# Nanobody substitutions against a gamma-glutamylcyclotransferase

The target was a gamma-glutamylcyclotransferase from a Rhodobiaceae bacterium, possibly a single domain of the protein.

Target sequence: MKRLYFAYGSNMATQQMRARCPGAQPLGPARLDGWRFYVNRRGTASIKPAAGHCVHGVVWRIAPEHKTTLDHYEGIRLRRYLAREVTLVHARGMLRGFAYVGTHLGEGRPVRAYLEGVVIPAARAWDLPQTYIEELQGWFRVPPVGPAKPRRPGRSWKP

The site combined a strand around P29, A30 and R31, the strand residue H56, and a stretch from A125 to Q130 where a helix gives way to a loop. R18 and R92 lay nearby. The binder was a 118-residue nanobody, numbered sequentially along its chain rather than by an antibody scheme.

Starting nanobody: EVQLVESGGGLVQAGGSLRLSCAASGSIFGINSSRWYRQAPGKQRELVASISYDGSKSYVDSVKGRFTISRDNAENTLYLQMNSLKPEDTAVYYCWDKRFGEEVKEYWGQGTQVTVSS

Backbone model:
């Protein structure tokens, strides 16, 4: 049975998503209210609950074999990300789907090739709100606190 | 088969106002994202204003506070209210609309001339 998948990171990029999940069908932009985007200590995207905030992304209709492939990429077996049911605001109304939510809440500097090279261009290609694109760009100004501490994941570098 | 048709352009004195409209002809499936662009003679087309799939609005700095983008989903019409017009606003104004579904489709209007005299 096909499912709805909310992508807010590199899987917003159509070429990448179609390569990973051939035949996946996009339903277009959607918003997840009550959550915010963050960059984790590994330099890639996740989301966390945050009242008054939202995450913008793309909804994909996927087959069961696509879910298996995505679970591998998201490191589900290593508990790097967990699938969570979400309710999304979409042009066609409210949709029920799932998103991958990172297990480590610590924030860090983005990998430039990832955020500037893939995520932001994908957000522009889907015409996500300009203020949201500026929020993503703001992650390049997260100040370092010190060297990463590999055995304490989830630590934020906020001043 | 879907065409975007702009209207409301014309000649106006500096300080004046115009309201541009952009109506879609034929069947379209929901407006997900819309923009106004303009192109002055000898210049590249530039973004003026946008309204995203969730209703969020954005403007280029030179028009903030003077121009307002809006849309009427029931009438399938995009608007640009232009107040306090300046000679540098003289351009052909184009509407643009992007639809998301099985295929991503972009639609452009043919443009409407706005001329602001000093």
């Amino acid at each position: 049975m096909k499912r709805l998948y909310f992508a807010y990171g590199s899987n917003m990029a159509t070429q990448q998503m179609r390569a990973r999940c051939p035949g996946a069908q996009p339903l277009g932009p959607a918003r997840l209210d009550g959550w915010r985007f963050y960059v984790n200590r590994r330099g890639t995207a996740s989301i966390k609950p945050a009242a008054g905030h939202c995450v913008h992304g793309v909804v994909w209709r996927i087959a069961p074999e696509h879910k298996t492939t995505l679970d591998h990429y998201e490191g589900i077996r290593l508990r790097r990300y967990l699938a969570r049911e979400v309710t999304l605001v979409h042009a066609r109304g409210m949709l029920r789907g799932f998103a991958y939510v990172g297990t480590h809440l610590g924030e860090g500097r983005p990998v430039r090739a990832y955020l500037e090279g893939v995520v932001i261009p994908a957000a522009r290609a889907w015409d996500l709100p300009q203020t949201y694109i500026e929020e993503l760009q703001g992650w390049f100004r997260v100040p370092p606190v010190g060297p990463a501490k590999p055995r304490r994941p989830g630590r934020s570098w906020k001043p | 088969e879907v065409q975007l048709v702009e209207s409301g352009g014309g000649l106006v004195q500096a300080g004046g106002s115009l309201r541009l409209s952009c109506a879609a002809s034929g069947s379209i499936f929901g407006i997900n994202s819309s923009r106004w662009y303009r192109q002055a003679p000898g210049k590249q087309r530039e973004l003026v204003a946008s309204i995203s799939y969730d209703g969020s609005k954005s403007y280029v700095d030179s028009v903030k506070g003077r121009f307002t983008i809006s849309r009427d989903n029931a009438e399938n019409t995009l608007y640009l209210q232009m107040n306090s017009l300046k000679p540098e606003d003289t351009a052909v104004y184009y509407c643009w609309d992007k639809r998301f579904g099985e295929e991503v489709k972009e639609y452009w209007g043919q443009g409407t001339q706005v001329t602001v005299s000093s």

All structures and effects on binding described here were computed, not measured. Each mutant was made from the best design so far, called the baseline, and compared with it.

## CDR2 and CDR1 at the target's strand and loop

The first mutant, Y53V, ranked far worse. In the baseline, Y53 of CDR2 lay against target P29, A30 and H56, and hydrogen-bonded to H56 and the backbone of A30 and R31. With valine, the nanobody could not be placed reliably. A short, nonpolar side chain probably could not replace either the ring's reach or the hydroxyl's bonding.

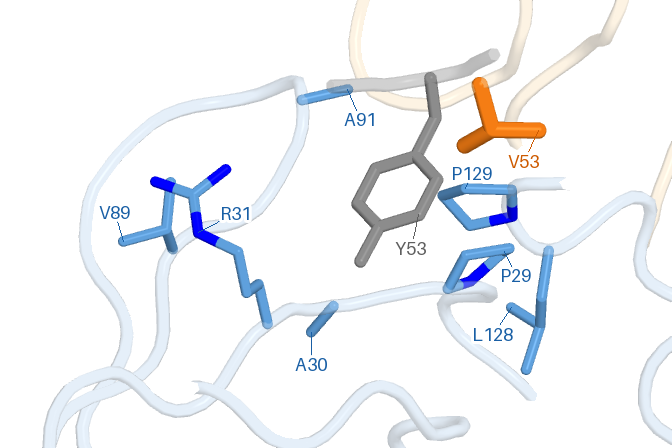
Y53V near target P29, A30 and R31, with the old side chain in gray, the new one in orange and target residues in blue. Only one of the repeated predictions is pictured each time, with dashes for its possible hydrogen bonds; the text counts only contacts that most of the models share.

S52A left the ranking about where it was. Alanine rested on target P129 just as serine had, suggesting that the serine hydroxyl added little. The baseline kept S52.

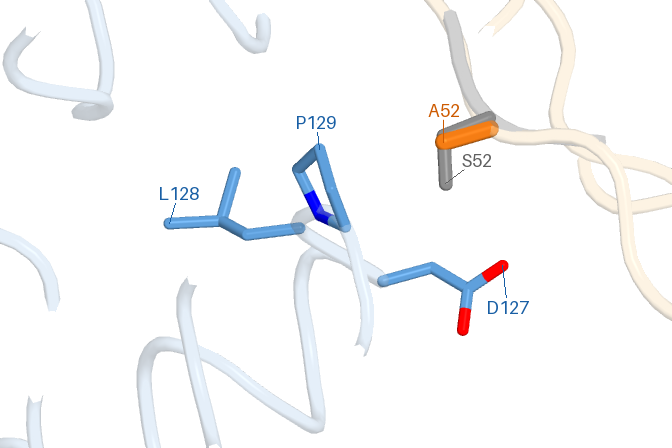
S52A beside target D127, L128 and P129.

S33D/S58V ranked far worse and yielded no dependable pose. Binder S33 had packed against target D127 and hydrogen-bonded to it, whereas S58 only grazed target Q130. Placing one carboxylate beside another was a plausible cause, although the substitutions were not tested separately.

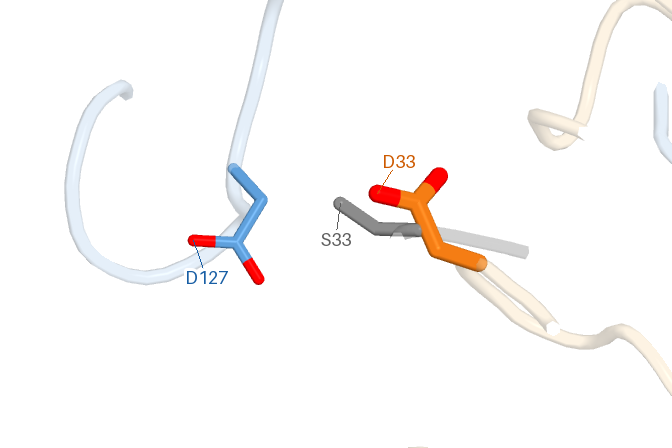
S33D with target D127.

## CDR3 and the target's helices

V104L/K105Y ranked better and became the baseline. Binder V104 had scarcely reached target W126, but the longer leucine packed against both A125 and W126. Position 105 had no persistent target contact as lysine or tyrosine. Elsewhere in CDR3, F100 gave up target P29 for P26 and L27, and the backbone of E102 gained a hydrogen bond to target R18. Fuller hydrophobic packing by L104 was the most direct explanation, though Y105 may have helped the loop settle.

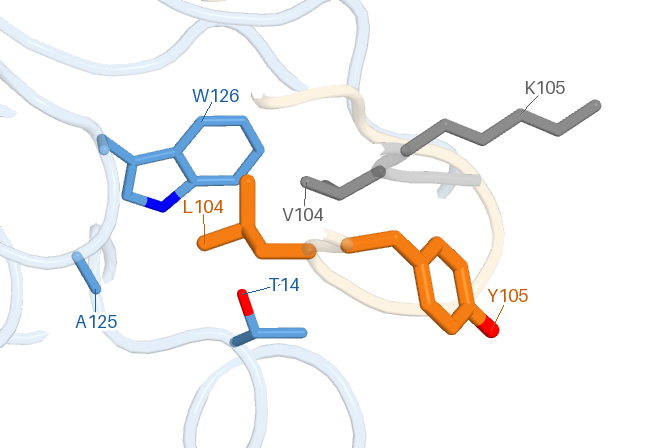
V104L/K105Y with target T14, A125 and W126.

With S56V/E102L, the ranking hardly moved, and neither substitution was kept. Binder position 56 lost a faint touch on target P129. L102 retained the hydrogen bond to target R18, which came from the binder's main chain and so did not require a glutamate.

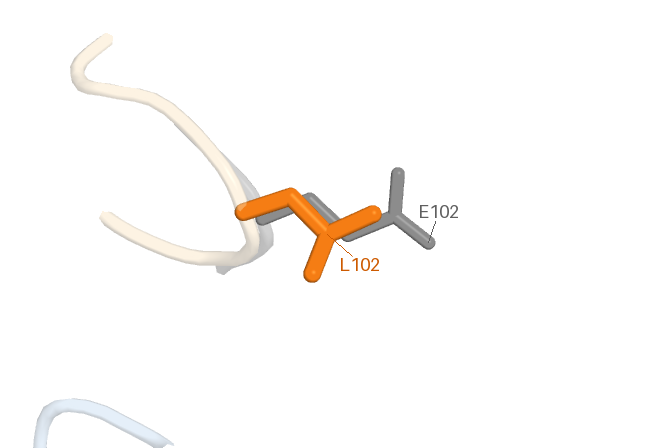
E102L, with no target residue near enough to be drawn.

## Contacts across the three CDRs

D54N/S56G ranked far worse. Binder D54 had formed a salt bridge with target R31, while the neutral asparagine only brushed R31 and H56. G56 lost the marginal contact with target P129. New packing of binder I28 on target R92 and binder Y53 on target P129 did not compensate. The missing charge pair was the likelier cause, though glycine could also have loosened CDR2.

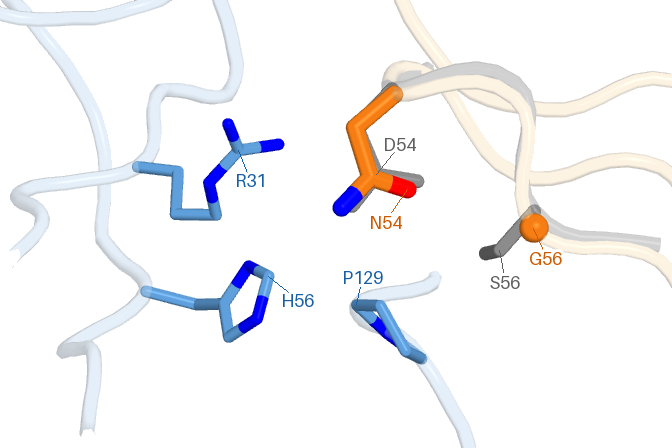
D54N/S56G with target R31, H56 and P129.

F29Q/R35Y also ranked far worse, and its binding pose was uncertain. In the baseline, binder F29 packed against target R92 and binder R35 formed a salt bridge with target D127. The mutant removed both an aromatic ring and a complementary charge from CDR1, and either loss could have mattered.

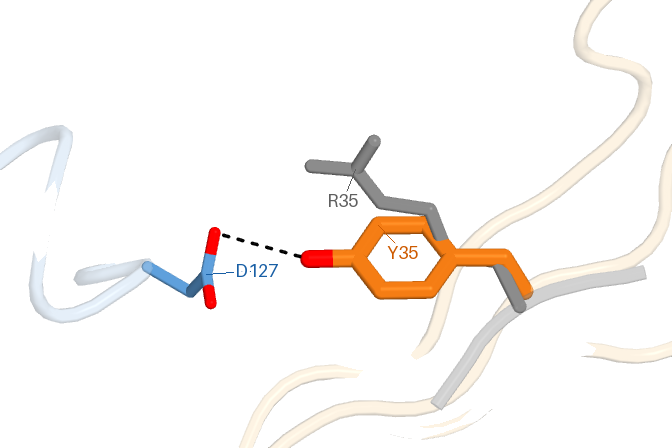
R35Y with target D127.

The mutant Y53F/K98P ranked far below the baseline, again without a reliable placement. Phenylalanine kept the ring of binder Y53 but lacked its hydrogen-bonding hydroxyl. Binder K98 had hydrogen-bonded to the backbone of target A125, and proline has no donor to offer and restricts the shape of a loop. The pairing left open whether the hydroxyl alone was essential.

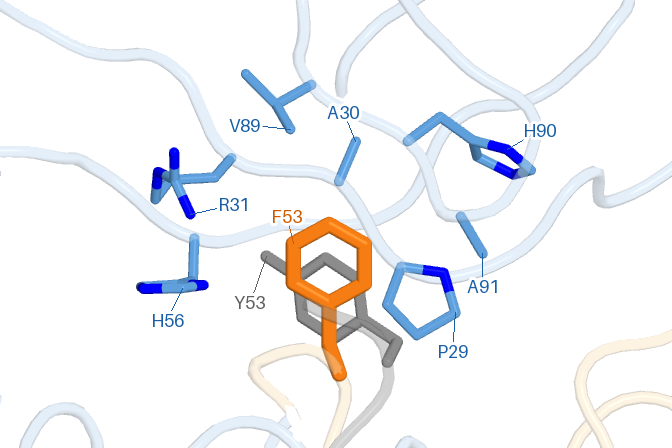
Y53F among target P29, A30, R31 and H56.

F29Y/F100P ranked far worse. Binder F100 had spread across target P26, L27, G28 and W126, but proline reached only W126. Binder Y29 did not maintain the packing on target R92, and a salt bridge between binder E103 and target R18 also disappeared. Contacts thus thinned in both CDR1 and CDR3, with proline possibly distorting the latter.

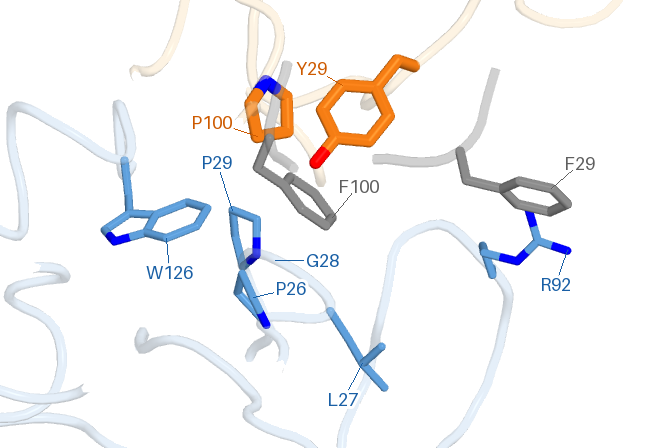
F100P/F29Y with target P26, L27, G28, R92 and W126.

S56G/F100Y ranked level with the baseline and was not carried forward. Y100 preserved the phenylalanine's packing, extended it to target P29 and hydrogen-bonded to the backbone of target L27. These additions brought no net gain, perhaps because burying a hydroxyl costs about as much as its bond returns. G56 had no lasting target contact. Its apparent tolerance here pointed further toward D54N as the problem in D54N/S56G.

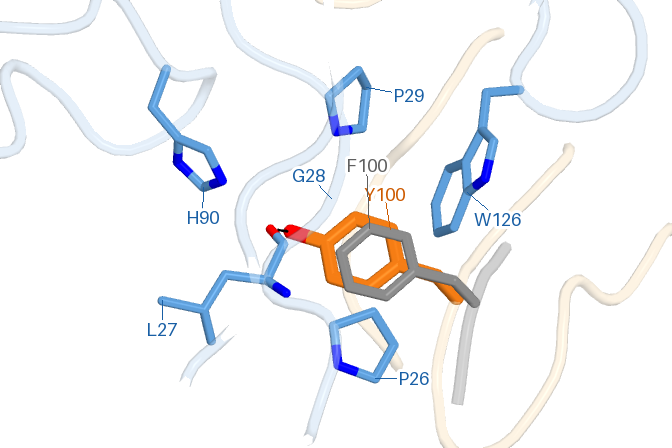
F100Y with target P26, L27, G28, P29 and W126.

## CDR1 beside R92 and CDR2 beside P129

The single substitution I28L ranked far better and joined the baseline. Binder I28 had no stable target contact, and leucine itself only skimmed target R92. Around it, however, the backbone of binder S27 gained a hydrogen bond to R92, binder I31 packed on R92, and binder Y53 added packing on target R31. The benefit therefore seemed indirect: moving the side-chain branch away from the backbone may have let CDR1 sit more snugly.

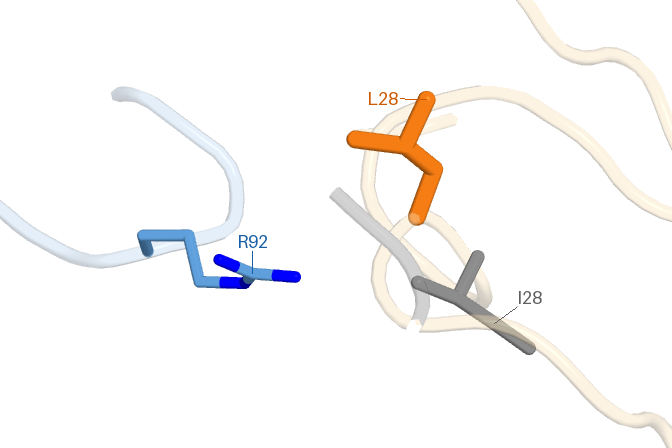
I28L next to target R92.

Tested alone on this baseline, F29Y ranked worse. Binder F29 now touched target R92 only lightly, and tyrosine had no consistent target contact. The contacts that binder S27, I31 and Y53 had gained with I28L were lost as well. This suggested that position 29 helped shape CDR1 and that an added hydroxyl disturbed the arrangement.

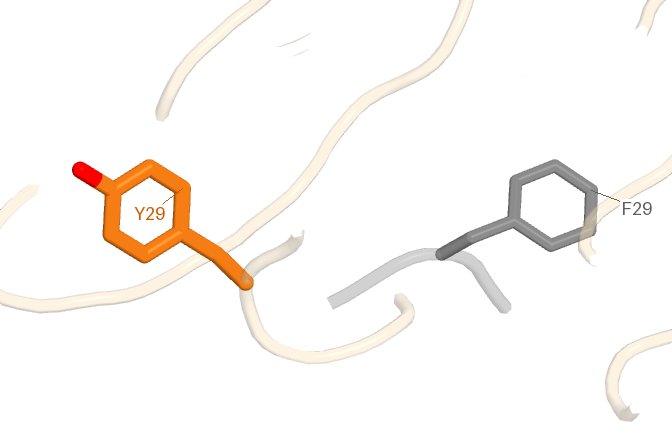
F29Y, with the old binder laid onto the new pose and no target residue close enough to be drawn.

I31L/S52Y ranked better, and both substitutions were carried forward. Binder L31 packed on target R92 as isoleucine had. At binder position 52, serine had been only just in contact with target P129, whereas tyrosine packed on L128 and P129 and hydrogen-bonded to the backbone of Q130. Binder S33 also gained a hydrogen bond to the backbone of target D127. The contacts pointed to Y52 filling space that serine and alanine could not, but its effect was not separated from that of L31.

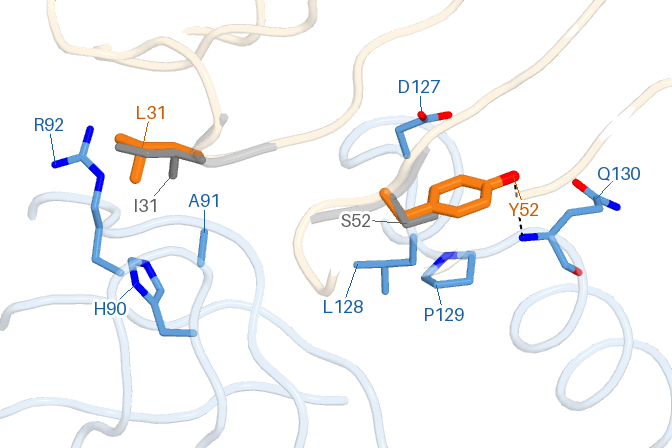
I31L/S52Y with target R92, L128, P129 and Q130.

## Around target W126 to Q130

N32L/Y52F ranked worse. Binder N32 had packed on target P29 and hydrogen-bonded to the backbone of target W126; leucine packed on both but could not make that bond. F52 kept target P129 while losing L128 and the bond to Q130. At both positions, a purely hydrophobic side chain seemed a poor replacement for one that could bond to the target's backbone.

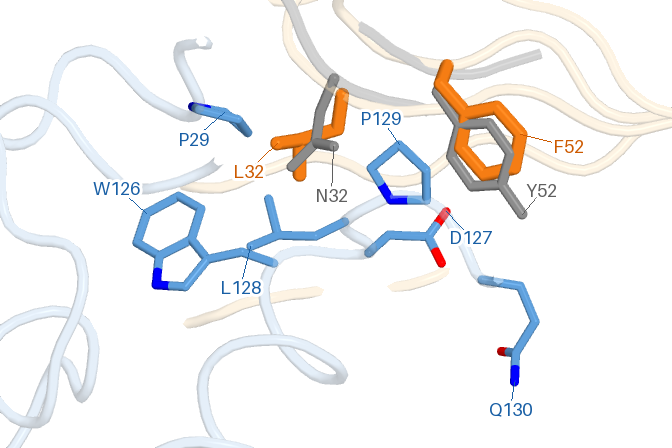
Y52F/N32L with target P29, W126, L128, P129 and Q130.

Serines at the same positions, N32S/Y52S, also ranked below the baseline. Binder S32 made only glancing contact with target P29 and W126, as did binder S52 with target D127 and P129. Binder S33 lost its bond to the D127 backbone. Polarity alone was apparently not enough without the length to reach a partner, although neither mutant separated position 32 from position 52.

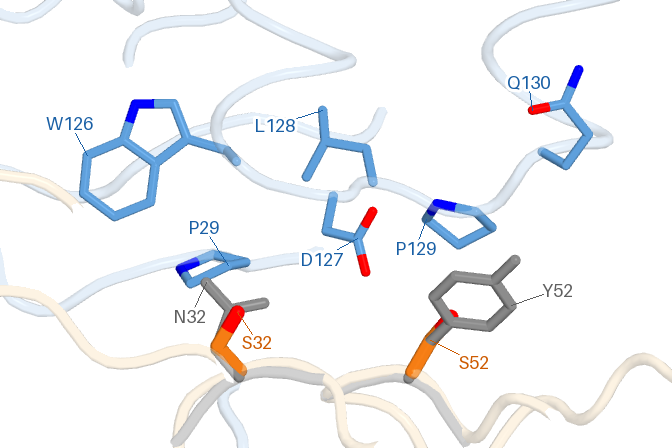
Y52S/N32S with target P29, W126, D127 and P129.

S33N/Y53W ranked far worse. Binder N33 kept the hydrogen bonds to target D127 but not the packing. W53 still lay on target P29, A30 and R31 and reached V89, H90 and A91, yet it lost H56 and all of the tyrosine's hydrogen bonds. Binder L31 moved from target R92 to A91, and binder N32 lost its hold on target P29 and W126, while binder F100 picked up target P29 and D127. The larger ring may have displaced neighbouring loops, with the new packing unable to replace the polar contacts.

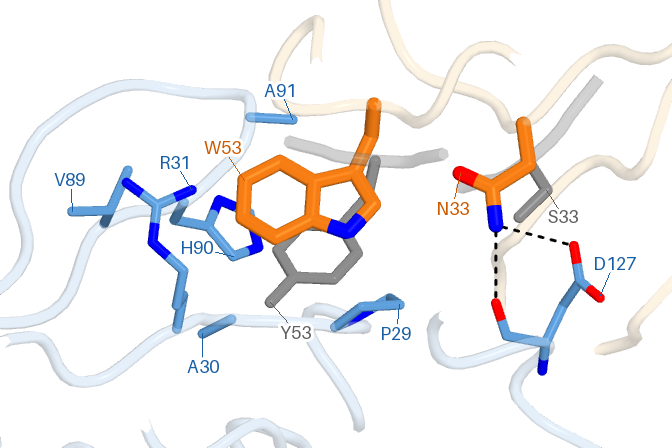
Y53W/S33N with target P29, A30, R31, V89, H90, A91 and D127.

For S33T/E103D, the ranking was worse. Binder T33 still packed on target D127 and bonded to its backbone, but lost the bond to its side chain. Binder E103 had been at the margin of target R18, and D103 was similarly peripheral to T14 and R18. Binder K98 gained packing and a salt bridge with D127, so the contacts did not clearly explain the decline, though threonine's methyl group may have misaligned its hydroxyl.

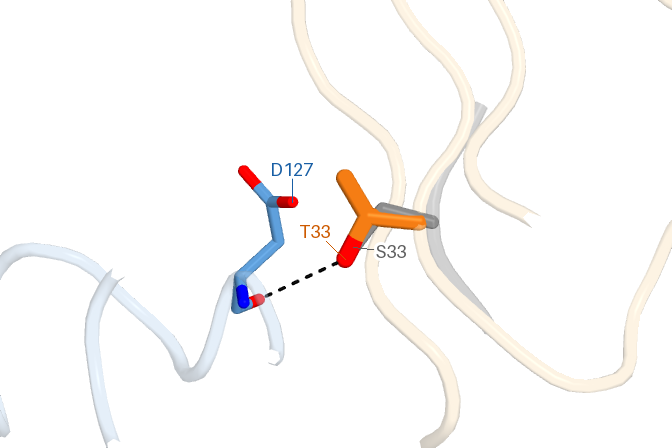
S33T with target D127.

R35E ranked worse. The salt bridge from binder R35 to target D127 gave way to two negative charges close together. As a lone substitution, it gave direct support to a predicted preference for positive over negative charge at this position.

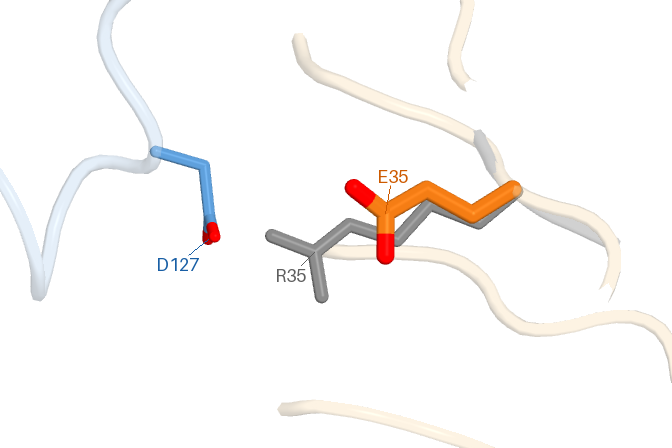
R35E with target D127.

## The interface as a whole

The best design carried I28L/I31L/S52Y/V104L/K105Y. It ranked far better than the starting nanobody, and its interface was predicted with confidence.

Final nanobody: EVQLVESGGGLVQAGGSLRLSCAASGSLFGLNSSRWYRQAPGKQRELVASIYYDGSKSYVDSVKGRFTISRDNAENTLYLQMNSLKPEDTAVYYCWDKRFGEELYEYWGQGTQVTVSS

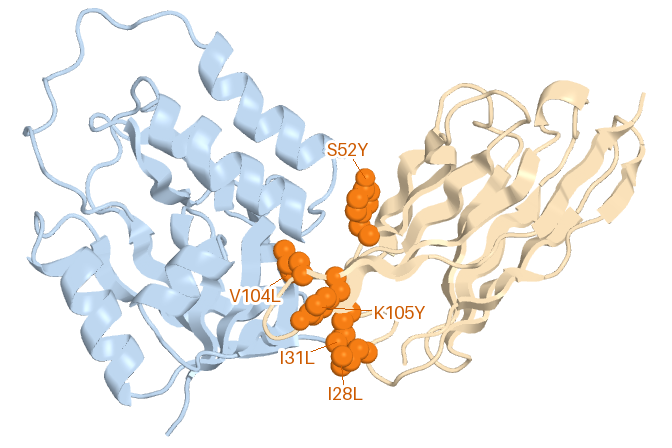
The whole final complex, with the target in pale blue, the binder in pale orange and side chains that differ from the start as orange spheres.

The predictions favored complementary charges at two points: binder R35 facing target D127, and binder D54 facing target R31. Between them in the binder sequence, tyrosines combined ring packing with hydrogen bonds, Y53 on target P29, A30, R31 and H56, and Y52 on target L128 to Q130. Binder N32 and S33 supplied polar groups of suitable reach for target W126 and D127. Much of this evidence came from paired substitutions, so individual contributions remained inferences.

In CDR3, the predictions favored an aromatic ring at position 100 across target P26 to G28 and W126, and leucine at 104 against target A125 and W126. Binder K98 bonded to the A125 backbone, and binder W96 packed on D127 but was never varied. In CDR1, L28 and F29 appeared to position binder S27 and L31 against target R92, despite little direct contact of their own. Binder positions 56 and 102 seemed tolerant of the side chains tried.

The computed rankings argued against acidic residues next to target D127, neutralizing binder D54, tyrosine at binder position 29, proline at 98 or 100, and replacing Y53. Extra hydrophobic contact was not favored where it came at the cost of hydrogen bonds to the target's backbone.